A nanobody against thioredoxin, one step at a time

The target is thioredoxin from Conidiobolus coronatus.

Target sequence: MIHEVTSEKEFNQTLQENETVIYDFSAEWCGPCRYIEPVVMELSEAYTDVKVYKLDVDKVSSVAESQRIRAMPTLKLYKNGQPVHEVIGPDQKAIENLFHN

Starting nanobody, numbered sequentially along the chain: DVQLQESGGGLVQAGGSLRLSCAASGSIDDILALGWWRQAPGKEREFVARIFWSGGIQLADSVKGRFTISIDSAENTLALQMNRLKPEDTAVYYCFALQGRRYWGQGTQVTVSS

Co-folded model of the target and the binder:
Amino acid sequence: MIHEVTSEKEFNQTLQENETVIYDFSAEWCGPCRYIEPVVMELSEAYTDVKVYKLDVDKVSSVAESQRIRAMPTLKLYKNGQPVHEVIGPDQKAIENLFHN
Amino acid sequence: DVQLQESGGGLVQAGGSLRLSCAASGSIDDILALGWWRQAPGKEREFVARIFWSGGIQLADSVKGRFTISIDSAENTLALQMNRLKPEDTAVYYCFALQGRRYWGQGTQVTVSS
């Protein structure tokens, strides 16, 4: 189960507490977000050294703005609190590649 | 829409081997992972093995060292080699494909007698 982050404070805490983090930025109405949800779940279960979180851009808009989320889904890889790579759109193979960086 | 067809199930004595096959067809250009789950009567379906398009392989702890998963990409065929079978391996084995959603085959019965 992927934990949903619901505040900016929590977002910052997850990045401080974990070396390697992937965020799934999504919205409830986003069809492509739902399409890749099983993919992200499967990958999070396979690669347990990566902490995976989701964030609803409509619920935590301050984070969506500060992280410059332009389209959904966007998955961003953070290393030691810093954004390193991102995948914009429901590209399953590119999403898997995030788990290998 | 992905169609999956399992084969190779059957009855085998404990300690024996079986090789399961799964043929994938339909719209299969963007499959991210292929794998196997199994379900014994009255139990929940459980993960057995998966292989990602990148080559990443995961096996359930209960089958590590005994089962091997592989793909013949020219034939679009997934295989599960099952060695040193135990009665607790008795189950219906389902092939699955991950392409956005999960797709399931109809299953093939494996029965391991003591």

All structures and effects described here come from computation, not from experiment.

What happens with tyrosine in place of Gly100, in the nanobody's CDR3? The modelled interface improves, and this becomes the baseline. Glycine offered only a backbone hydrogen bond to target Gln92. Tyrosine keeps it, rests against target Tyr35, Ile36 and Gln92, and hydrogen-bonds to the backbone of Pro90. These gains apparently outweigh the contacts that nanobody Leu32 and Leu98 lose around target Val39.

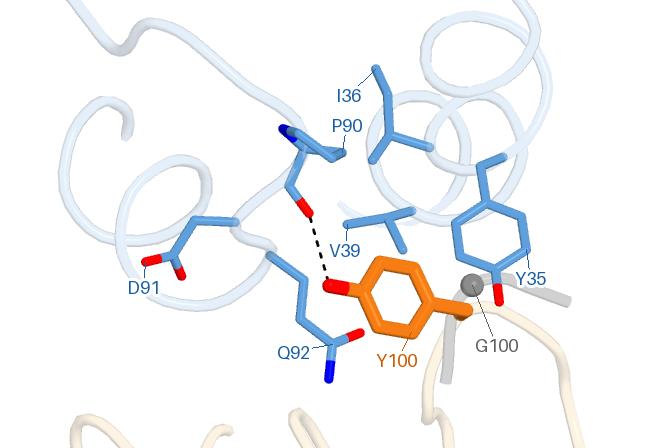
Tyrosine in place of Gly100 near target Tyr35, Ile36, Pro90 and Gln92, with the old side chain gray, the new one orange and target residues blue. Each close-up shows one of several predicted models, with close polar atoms joined by dashes; the description keeps to bonds found in a majority of the models.

How does phenylalanine fare in place of Ser54, in CDR2? It makes a far poorer predicted binder. Serine hydrogen-bonds to target Glu96 and His100, which a phenyl ring cannot do, and the variant has no reliable modelled position on the target.

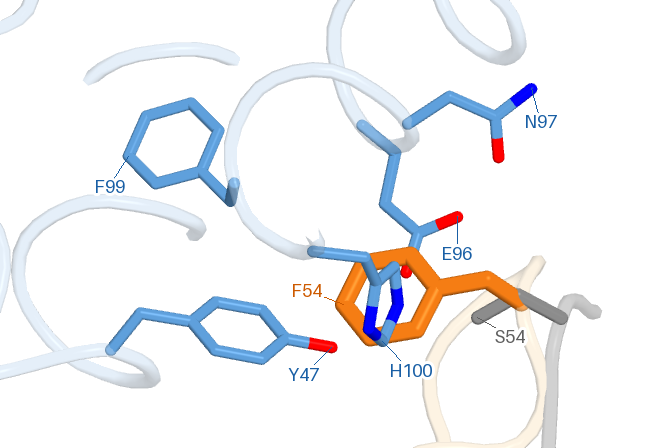
Phenylalanine in place of Ser54, laid onto the baseline pose near target Glu96 and His100.

What about glycine in place of Asp30, in CDR1? Binding is predicted to be much weaker, with no dependable pose. Aspartate bonds to target Gln92 through its backbone, which glycine also has, so the contact alone does not explain this. Glycine may leave the loop too flexible.

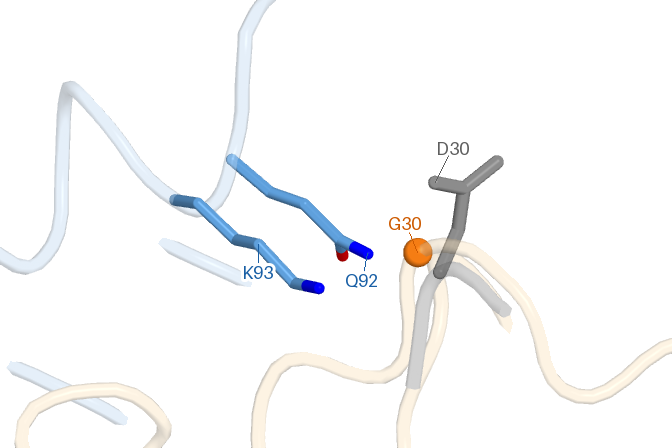
Glycine in place of Asp30, laid onto the baseline pose near target Gln92 and Lys93.

What does tryptophan do in place of Tyr100? The modelled interface deteriorates sharply, and the nanobody can no longer be placed with confidence. Tryptophan is aromatic too, but it is bulkier and lacks the hydroxyl, so it probably cannot reproduce tyrosine's fit between target Tyr35, Ile36 and Pro90.

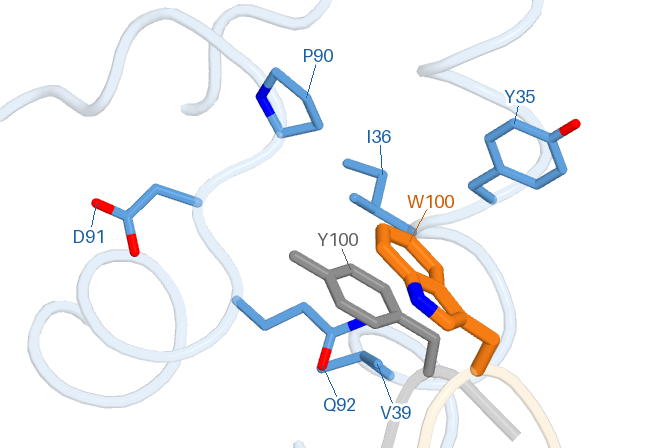
Tryptophan in place of Tyr100, beside target Tyr35, Ile36 and Pro90.

What follows from lysine in place of Arg50 and serine in place of Gly56, both in CDR2? The pair is predicted to be strongly deleterious, leaving the binding geometry uncertain. Arginine forms a salt bridge with target Glu42 and touches Ala46, while glycine only grazes Tyr47. Lysine keeps the charge without arginine's broad hydrogen-bonding tip, but either mutation could be responsible.

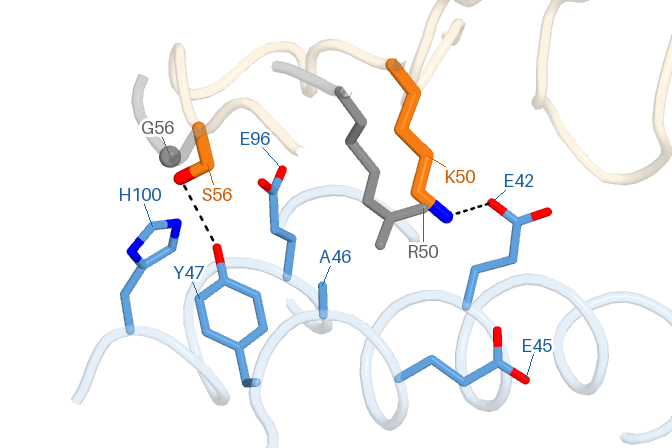
Lysine in place of Arg50 and serine in place of Gly56, near target Glu42, Ala46 and Tyr47.

How does CDR3 respond to alanine in place of Leu98 and tyrosine in place of Arg102? The design is predicted to bind far more weakly, and no convincing complex emerges. Leucine lies against target Glu42 and arginine gives that glutamate a second salt bridge. The step removes both bulk and charge there, and their effects cannot be separated.

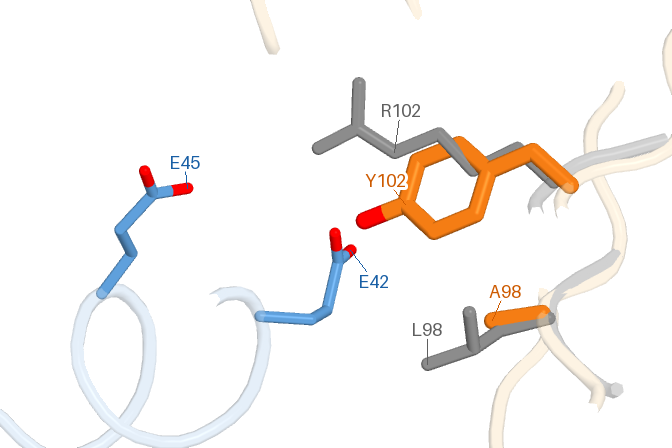
Alanine in place of Leu98 and tyrosine in place of Arg102, laid onto the baseline pose near target Glu42 and Glu45.

What of leucine in place of Ile31 in CDR1, with serine in place of Trp53 in CDR2? This is a much poorer predicted binder, without a trustworthy pose. Isoleucine only brushes target Gln92 and Lys93, whereas tryptophan sits against Lys93. Losing a ring that can cover lysine's long hydrocarbon chain is a plausible cause, though not an isolated one.

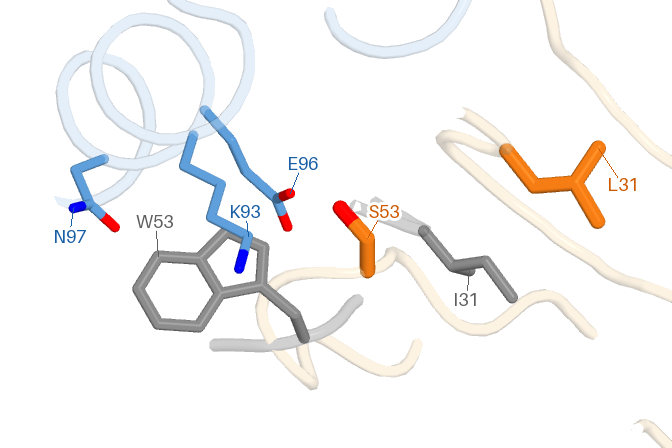
Leucine in place of Ile31 and serine in place of Trp53, near target Lys93 and Glu96.

What is the effect of tyrosine in place of Phe52, in CDR2? The modelled interface deteriorates badly, and its arrangement becomes doubtful. Phenylalanine nestles among target Leu43, Ala46, Tyr47 and Glu96. The only addition is a hydroxyl, which suggests that this largely nonpolar site has no room or partner for one.

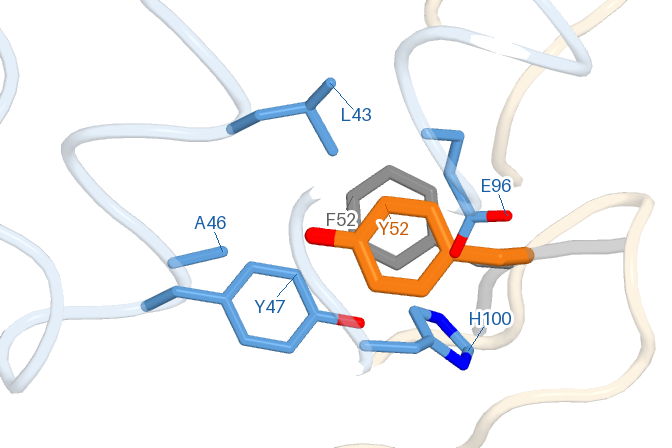
Tyrosine in place of Phe52, among target Leu43, Ala46, Tyr47 and Glu96.

How does lysine in place of Arg50 combine with arginine in place of Tyr100? Predicted binding is far weaker, with no settled pose. The step alters the salt bridge to target Glu42 and puts a flexible, charged chain where a ring met target Tyr35 and Ile36. Either could be costly.

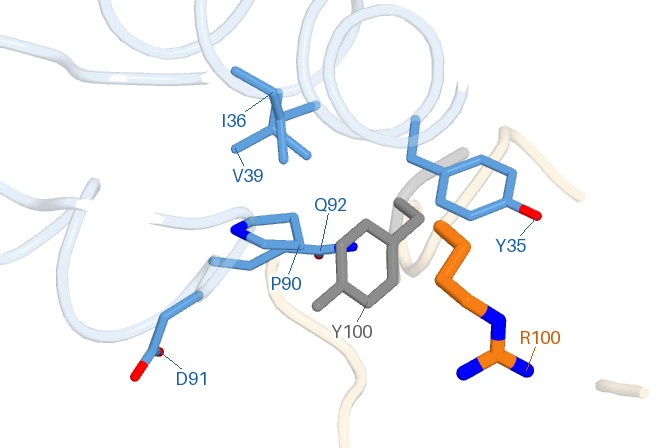
Arginine in place of Tyr100, near target Tyr35, Ile36 and Gln92.

What comes of tyrosine in place of Asp29, in CDR1, with methionine in place of Ser54? Together they are predicted to be highly deleterious, and the complex cannot be modelled reliably. Aspartate hardly reaches target Lys93, while serine bonds to Glu96 and His100. Methionine, like phenylalanine, lacks serine's hydroxyl, although the mutation at 29 may also contribute.

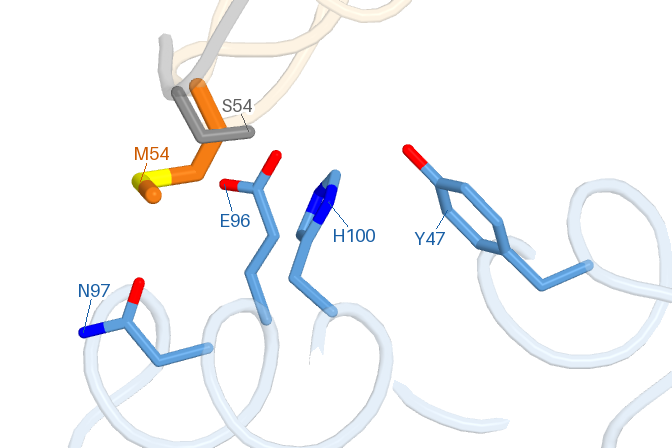
Methionine in place of Ser54, near target Glu96 and His100.

What does methionine in place of Arg50 do alone? It gives a far poorer predicted binder with no credible placement. Methionine is long enough to offer some packing against target Glu42 and Ala46 but cannot form a salt bridge, so arginine's charged tip probably matters.

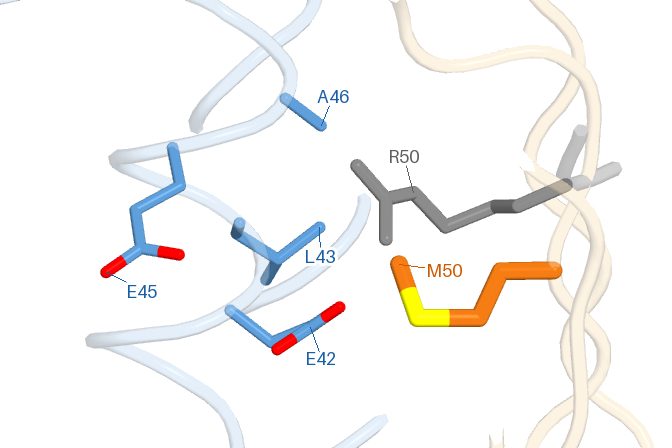
Methionine in place of Arg50, near target Glu42 and Ala46.

What happens with aspartate in place of Gln99, in CDR3? The design is predicted to bind more tightly and becomes the baseline. Glutamine merely skimmed target Gln92, whereas aspartate, a good acceptor for an amide, hydrogen-bonds to it. Nanobody Tyr100 also gains a bond to the Gln92 backbone, suggesting a better-seated loop.

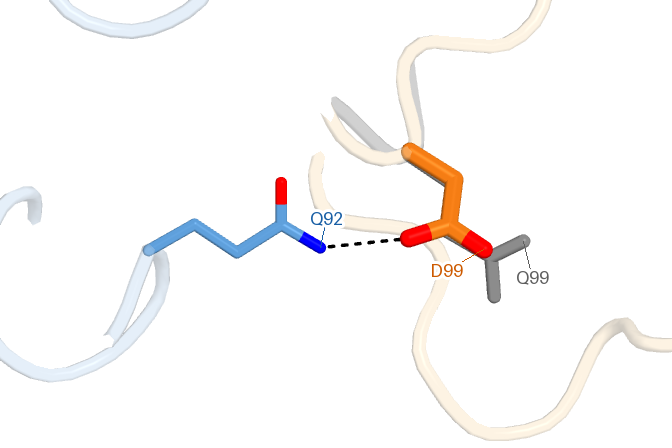
Aspartate in place of Gln99, beside target Gln92.

How does tyrosine do in place of Ser54? The modelled interface deteriorates greatly, and the pose is unreliable. Tyrosine has a hydroxyl, but holds it much farther out than the one serine offers target Glu96 and His100. All three replacements tried here are large, so size may matter as much as polarity.

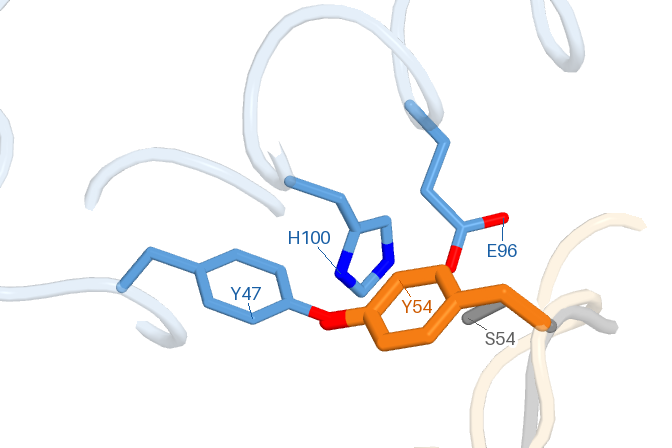
Tyrosine in place of Ser54, laid onto the baseline pose near target Glu96 and His100.

What about methionine in place of Gly56 and asparagine in place of Gln58, in CDR2? The pair is predicted to be beneficial, and both mutations join the baseline. Methionine lies against target Tyr47, which glycine scarcely reached, though nanobody Phe52 loses its contact with that ring. Asparagine keeps glutamine's contact with target Ala46 and adds a hydrogen bond to its backbone. Either or both may account for the gain.

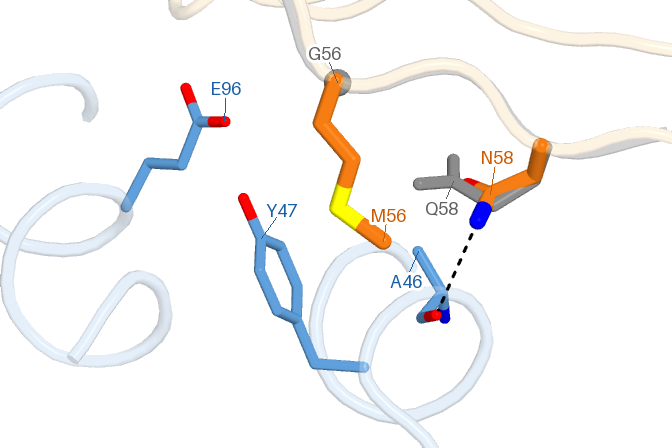
Methionine in place of Gly56 and asparagine in place of Gln58, beside target Ala46 and Tyr47.

What does threonine do in place of Asp99? This variant is predicted to bind much more weakly. Threonine only grazes target Val39 and Gln92, so aspartate's hydrogen bond disappears, and nanobody Tyr100 loses two bonds to Gln92 as well. Position 99 seems to help hold its neighbor in place.

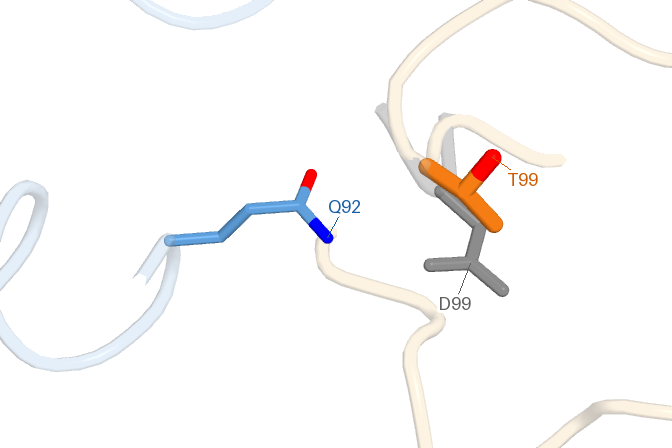
Threonine in place of Asp99, beside target Gln92.

What results from glutamine in place of Arg50 and phenylalanine in place of Arg102? The design is a far poorer predicted binder, with no well-defined complex. Both arginines form salt bridges with target Glu42, and two neutral replacements presumably leave its charge without a partner.

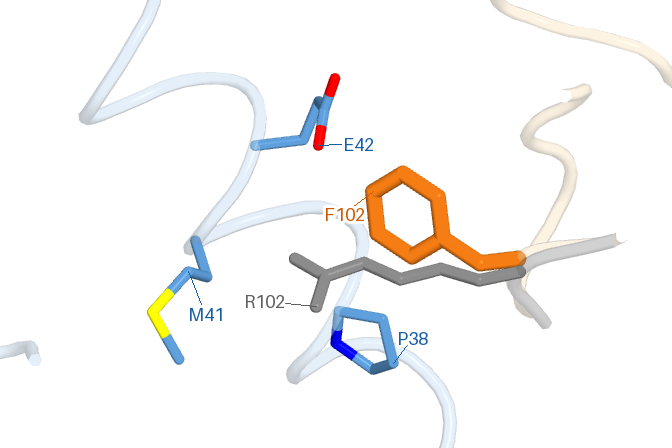
Phenylalanine in place of Arg102, laid onto the baseline pose near target Pro38, Met41 and Glu42.

How does tryptophan fare in place of Ile31? The mutation is predicted to be neutral, and the baseline stays. Both side chains make only glancing contact with target Lys93. Nanobody Leu32, Phe52 and Ser54 pick up contacts while Asp30 loses its backbone bond to target Gln92, shifts that seem to cancel.

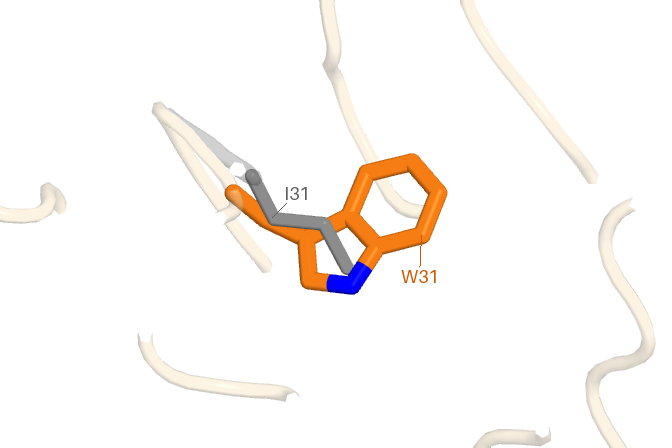
Tryptophan in place of Ile31, with no target residue close enough to be drawn.

The best design overall carries Met56, Asn58, Asp99 and Tyr100. It is a far better predicted binder than the starting nanobody, although its modelled interface is only moderately confident.

Final sequence: DVQLQESGGGLVQAGGSLRLSCAASGSIDDILALGWWRQAPGKEREFVARIFWSGMINLADSVKGRFTISIDSAENTLALQMNRLKPEDTAVYYCFALDYRRYWGQGTQVTVSS

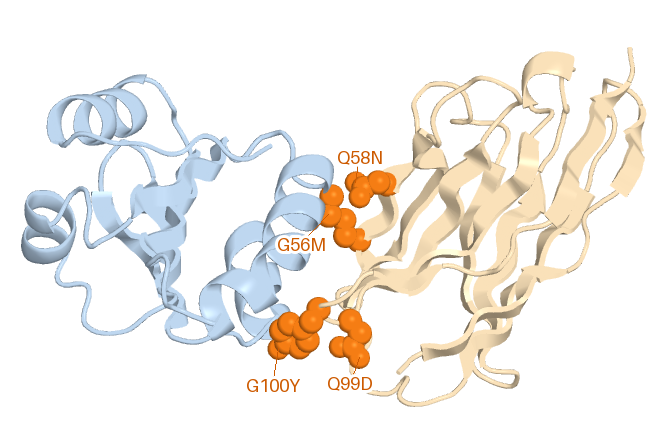
The final complex, with the target pale blue, the nanobody pale orange and the side chains that differ from the start as orange spheres.

What does this target want from a binder? The predictions favor arginines at nanobody positions 50 and 102 around target Glu42, with Leu98 alongside, though only position 50 was changed alone. They favor tyrosine at 100 against target Tyr35, Ile36 and Pro90, and aspartate at 99 to bond with Gln92. In CDR2 they favor phenylalanine at 52 against target Leu43 and Ala46, a small hydrogen-bonding serine at 54 for Glu96, and methionine at 56 paired with asparagine at 58 for Tyr47 and Ala46. Trp53, against target Lys93, is probably worth keeping, while position 31 accepts a large ring without benefit. The predictions argue against removing the positive charge around target Glu42, putting bulk at 54, adding a hydroxyl at 52, or using glycine at 30, threonine at 99 or tryptophan at 100.